# Designing a minibinder against a bacterial glycosyltransferase

The target is a bacterial protein of glycosyltransferase family 2.

Target sequence: MRYEDRCMNITVMLATYKRNEILSRTLDSFCNIITDGLSWEIFVVDNYGDPKTEQIVLGFNNKLPIRYLVEKKRGKNNALNKAVKLATGDLFVFTDDDVIADHNWLMEMRDGSMRWPDVSVFGGRILPQYPPETKSPISEAHKFFKGAYVVVNWDTGEGHCPPHKIWGPNMAIRSNIFLEGWQFNPDIGPNGDNYIMGSETELLMKLEESGMNAVFLPNALVYHQIRREQLEVAWLYGRAFRYGRSMAQLYELPNATYWFNAPRYLFRKLFETAMRRIIYCYDYDKRIDLGINYWILRGNIYQYRKRAKQECLDVGK

The site is a largely helical region near the target's C-terminus, with a mixture of aromatic, aliphatic and charged side chains. The starting minibinder has 67 residues and meets it with its first helix, its second strand and the loop between them.

Starting binder sequence: MIIIESEKELTPEEIEKEFLKAMEKFGDLDLDLVIEPYIDKDGKALVLKFEDENGEELILIFRLKKQ

All structures and binding outcomes described here are predicted by computation, and none comes from an experiment. Substitutions are always in the binder, and residues numbered above 250 belong to the target.

## Design 1

Q: What happens with asparagine in place of Leu20, aspartate in place of Met23 and valine in place of Phe50?

A: The design scores far below the starting binder, which remains the running best. In that binder, helix residue Leu20 lies against the target's Trp259 and Arg268, Met23 against Trp259, Phe260 and Phe267, and strand residue Phe50 against Phe260. The variant has no reliable binding pose. This aromatic patch probably disfavors polar or smaller partners, though the individual effects cannot be separated.

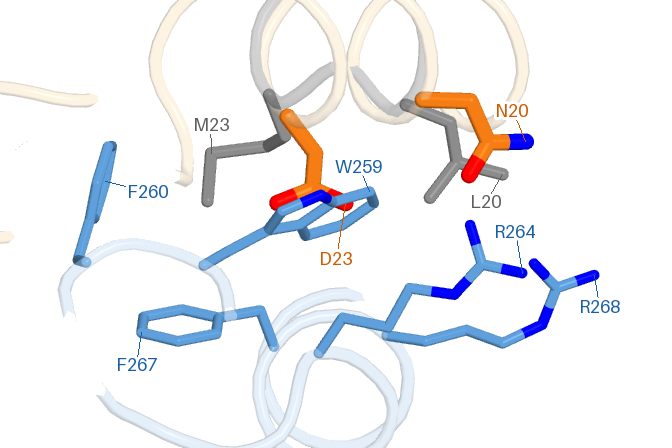
Aspartate in place of Met23 and asparagine in place of Leu20, overlaid on the earlier pose near Trp259, Phe260 and Phe267, with old side chains gray, new ones orange and target residues blue. Here and below, any dashes link polar atoms that lie close in one sampled model; the text counts only contacts that most of the models share.

## Design 2

Q: How does the helix fare with serine in place of both Glu16 and Phe19?

A: The pair is predicted to weaken binding and is not kept. Both original residues rest on the target's Phe271, and Phe19 also meets Phe267. Ser19 retains only Phe271, while Ser16 merely grazes the surface. Some new contacts form along the helix, but Ile15 and Leu46 lose Phe271, and Glu24 loses its salt bridge to Arg264. Serine seems too small to cover these target rings.

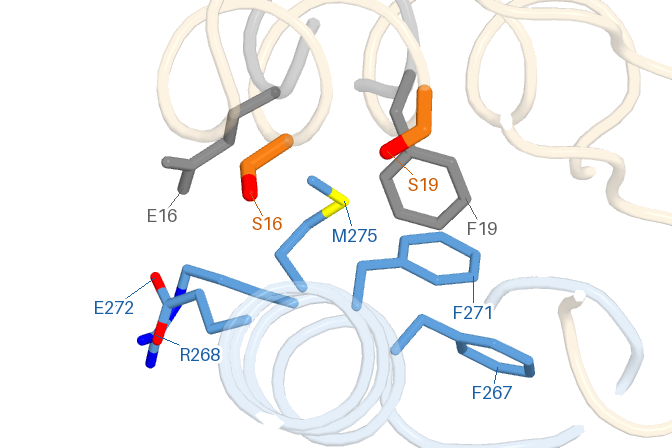
Serine in place of Glu16 and Phe19, beside the target's Phe267, Phe271 and Glu272.

## Design 3

Q: What comes of leucine in place of Phe26 and glutamine in place of Glu36?

A: The result is far inferior to the running best by the score. Phe26, in the helix, only brushes the target's Phe260, whereas loop residue Glu36 forms a salt bridge with Arg277 and lies against Tyr294. The variant cannot be placed with confidence. Losing the charge opposite Arg277 is a plausible cause, but Phe26 might also support the binder's own fold.

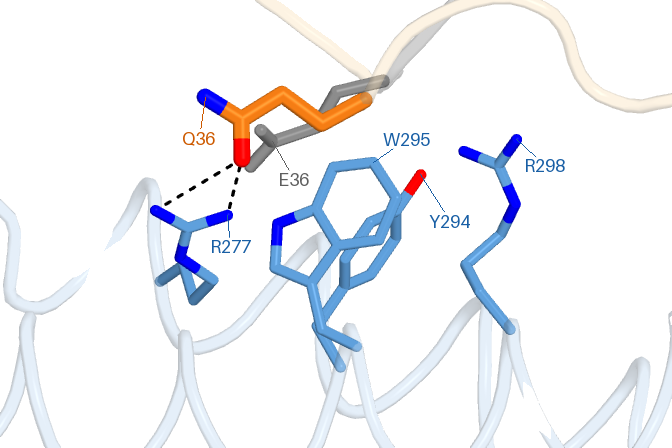
Glutamine in place of Glu36, near the target's Arg277, Tyr294 and Trp295.

## Design 4

Q: What is the effect of valine in place of Leu29 and tyrosine in place of Leu31?

A: These loop substitutions are expected to reduce affinity, so the running best stands. Before and after, position 29 skims the target's Phe260, while position 31 sits against that ring and makes a backbone hydrogen bond to Arg305. The contacts do not explain the decline.

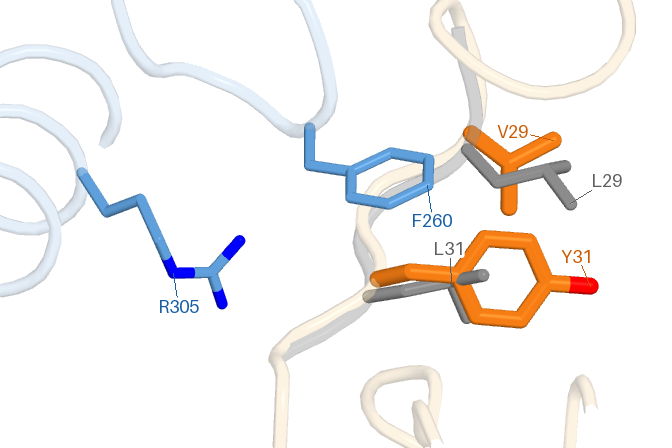
Tyrosine in place of Leu31 and valine in place of Leu29, with the target's Phe260 and Arg305.

## Design 5

Q: What does aspartate in place of Ile15 do?

A: It is predicted to impair binding severely and is dropped. Ile15 presses against the target's Phe271 from the helix, and with aspartate no dependable pose emerges. This lone substitution suggests that position 15 needs a nonpolar side chain, since burying a carboxylate beside a phenyl ring strips away water without supplying a charged partner.

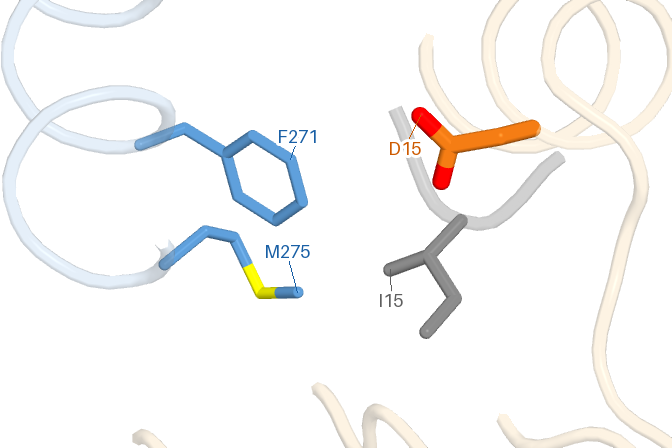
Aspartate in place of Ile15, overlaid on the earlier pose beside the target's Phe271 and Met275.

## Design 6

Q: What follows from phenylalanine in place of Glu16, tyrosine in place of Phe19 and leucine in place of Pro37?

A: This design scores far below the running best, still the starting binder. There, Glu16 touches the target's Phe271, Phe19 touches Phe267 and Phe271, and loop residue Pro37 fits against Ala274 and Tyr294. The variant's placement is uncertain. A rigid ring at position 16 may crowd the interface, or removing proline may loosen the loop, but neither is tested alone.

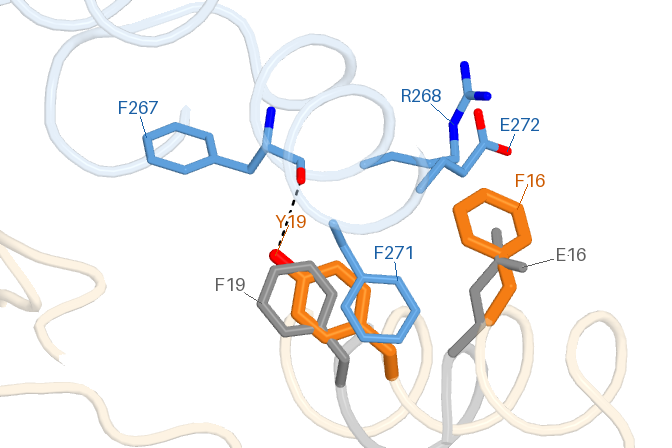
Tyrosine in place of Phe19 and phenylalanine in place of Glu16, near the target's Phe267, Phe271 and Glu272.

## Design 7

Q: How does methionine in place of Glu16 compare?

A: It is predicted to strengthen binding, and this design becomes the running best. Met16 keeps the contact with the target's Phe271 and adds Glu272. Elsewhere, the binder's Ile15 gains Met275 and its Phe62 gains Phe271. A flexible, uncharged side chain probably covers the ring better and avoids repulsion from Glu272.

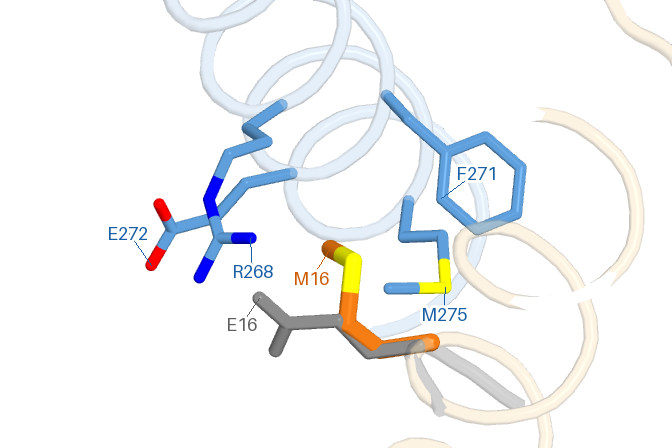
Methionine in place of Glu16, among the target's Arg268, Phe271, Glu272 and Met275.

## Design 8

Q: What happens with tyrosine in place of Phe19 and phenylalanine in place of both Leu31 and Leu46?

A: The design is superior by the score, and all three substitutions join Met16 in the running best. Tyr19 still lies against the target's Phe267 and Phe271 and adds a hydrogen bond to the backbone of Phe267. Phe31 preserves leucine's contacts with Phe260 and Arg305. On the strand, position 46 shifts from Phe271 and Met275 to Met275 and Ile278.

The hydrogen bond and the broader rings may each help. Tyr19 also appears in design 6, which suggests that the trouble there involves the substitutions accompanying it.

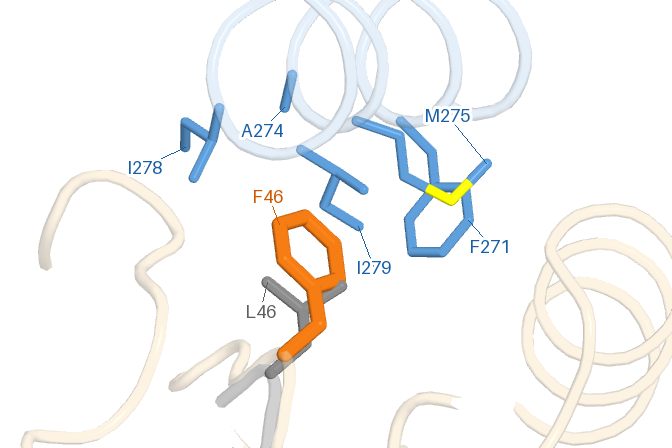
Phenylalanine in place of Leu46, near the target's Phe271, Met275 and Ile278.

## Design 9

Q: What comes of tryptophan in place of Tyr38 and tyrosine in place of Phe46?

A: Together they are expected to reduce affinity sharply, and neither is kept. Loop residue Tyr38 has only glancing contact with the target's Ile278, while Phe46 nestles against Met275 and Ile278. No trustworthy pose is found for the variant. A hydroxyl may be poorly suited to that nonpolar surface, or the bulkier tryptophan may disturb the loop.

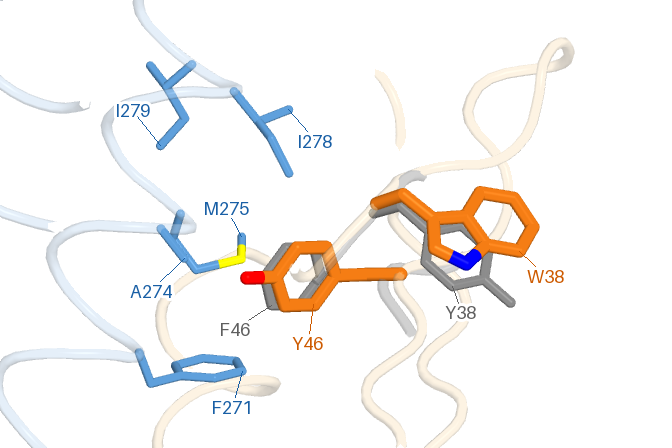
Tyrosine in place of Phe46 and tryptophan in place of Tyr38, by the target's Met275, Ile278 and Ile279.

## Design 10

Q: How does the binder fare with leucine in place of Glu24, lysine in place of Leu29 and tryptophan in place of Phe31?

A: It scores far below the running best, which stays design 8. There, Glu24 pairs with the target's Arg264, Leu29 grazes Phe260, and Phe31 rests on Phe260 with its backbone hydrogen-bonded to Arg305. Without a reliable new pose, the cause is uncertain. Removing an acid and adding lysine may be unfavorable at this arginine-rich site, and tryptophan may be too large.

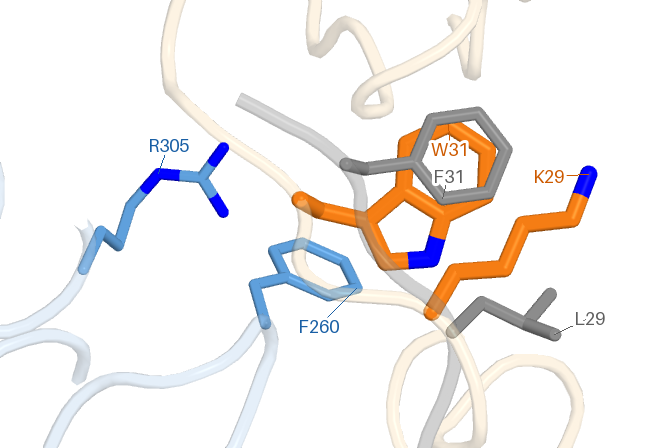
Tryptophan in place of Phe31 and lysine in place of Leu29, overlaid on the earlier pose near the target's Phe260 and Arg305.

## Design 11

Q: What is the effect of tryptophan in place of Tyr19, valine in place of Ile39 and glutamine in place of Phe46?

A: The combination is predicted to weaken binding greatly and is set aside. In the running best, Tyr19 hydrogen-bonds to the target's Phe267 backbone, and both Ile39 and Phe46 cover Ile278. The variant yields no convincing complex. Tryptophan lacks tyrosine's hydroxyl, valine shortens the loop's reach and glutamine makes the strand more polar, so any of them could contribute.

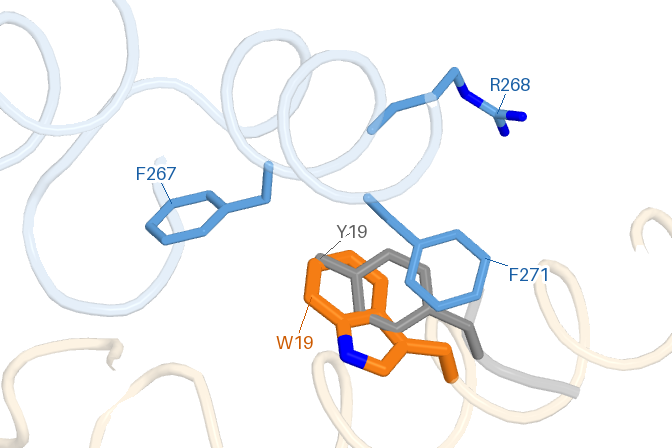
Tryptophan in place of Tyr19, beside the target's Phe267, Arg268 and Phe271.

## Design 12

Q: What does glutamate in place of Asp30 do?

A: By the score, this design is inferior, so aspartate stays. From the loop, Asp30 hydrogen-bonds to the target's Asn261 and forms salt bridges with Arg305 and Lys309. Glu30 keeps the hydrogen bond and leans on Asn261, but the salt bridges disappear. The charge is unchanged, so the extra methylene probably carries the carboxylate out of position.

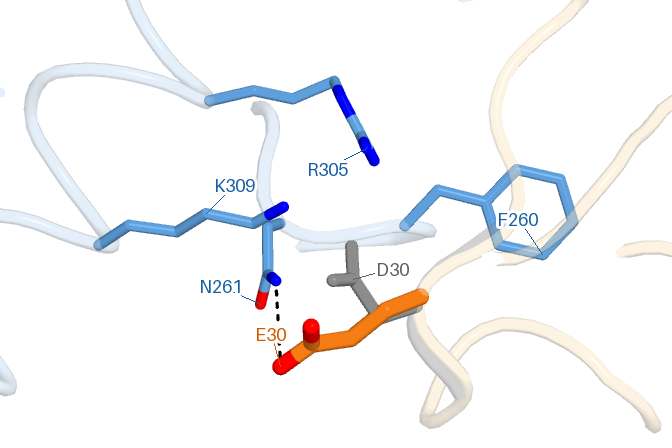
Glutamate in place of Asp30, with the target's Asn261, Arg305 and Lys309.

## Design 13

Q: What follows from asparagine in place of Tyr19, valine in place of Leu20 and methionine in place of Phe50?

A: They are predicted to impair binding heavily, leaving the running best unchanged. Asn19 still meets the target's Phe271 but loses both packing and hydrogen bonding with Phe267. Val20 keeps Trp259 but not Arg268, and Met50 retains Phe260. The binder's Met23 moves from Phe267 to Phe271, Ile15 loses Phe271, and Pro12 gains Met275. The smaller helix side chains appear to leave Phe267 poorly covered.

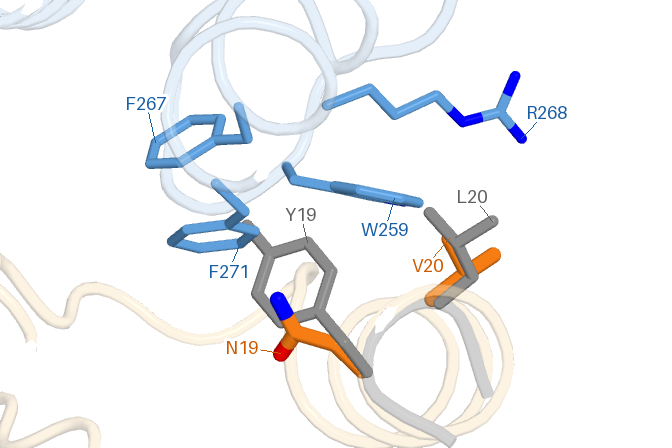
Asparagine in place of Tyr19 and valine in place of Leu20, near the target's Trp259, Phe267, Arg268 and Phe271.

## Design 14

Q: What happens with methionine in place of Ile15 and phenylalanine in place of Leu48?

A: The pair is expected to enhance affinity and enters the running best. Met15 keeps the target's Phe271 and Met275 and extends to Ile279 and Tyr280. On the strand, Phe48 adds Leu270 and Ala274 to leucine's contact with Phe271. The binder's Pro12 gains Met275, Leu33 gains Leu270 and Glu36 gains Trp295, while Pro37 loses Ala274. Wider nonpolar coverage is the likely reason, though neither substitution can be credited alone.

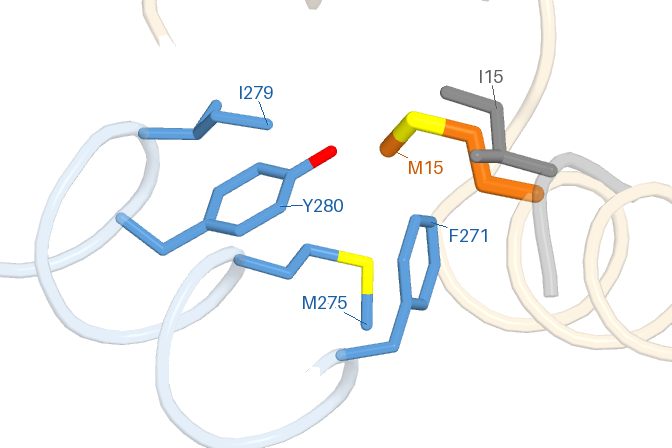
Methionine in place of Ile15, among the target's Phe271, Met275, Ile279 and Tyr280.

## What this target wants from a binder

Design 14 is the overall best and scores far above the starting binder. Its new residues are Met15, Met16, Tyr19, Phe31, Phe46 and Phe48, and its interface is predicted with confidence.

Final binder sequence: MIIIESEKELTPEEMMKEYLKAMEKFGDLDFDLVIEPYIDKDGKAFVFKFEDENGEELILIFRLKKQ

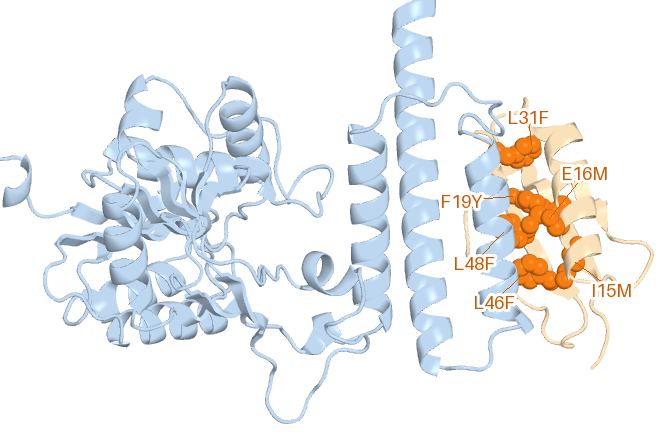
The whole final complex, with the target pale blue, the binder pale orange and side chains that differ from the start as orange spheres.

The predictions favor broad nonpolar coverage around the target's Phe271, with flexible methionines at binder positions 15 and 16 and phenylalanines at 46 and 48. Tyrosine at 19 supplies both a ring and a hydrogen bond to the target's backbone. The binder's Leu20, Met23, Phe31 and Phe50 cover the patch formed by Trp259, Phe260 and Phe267. Of the retained substitutions, only Met16 is tested alone.

Around this core, the favored designs keep acids opposite the target's basic residues: Glu24 with Arg264, Glu36 with Arg277, and the short Asp30 with Arg305 and Lys309.

The predictions most directly disfavor aspartate at 15 and glutamate at 30. Combined substitutions also suggest avoiding small or strongly polar side chains at 19, 20, 23 and 46, loss of those acids, and the assumption that a bigger ring always fits better.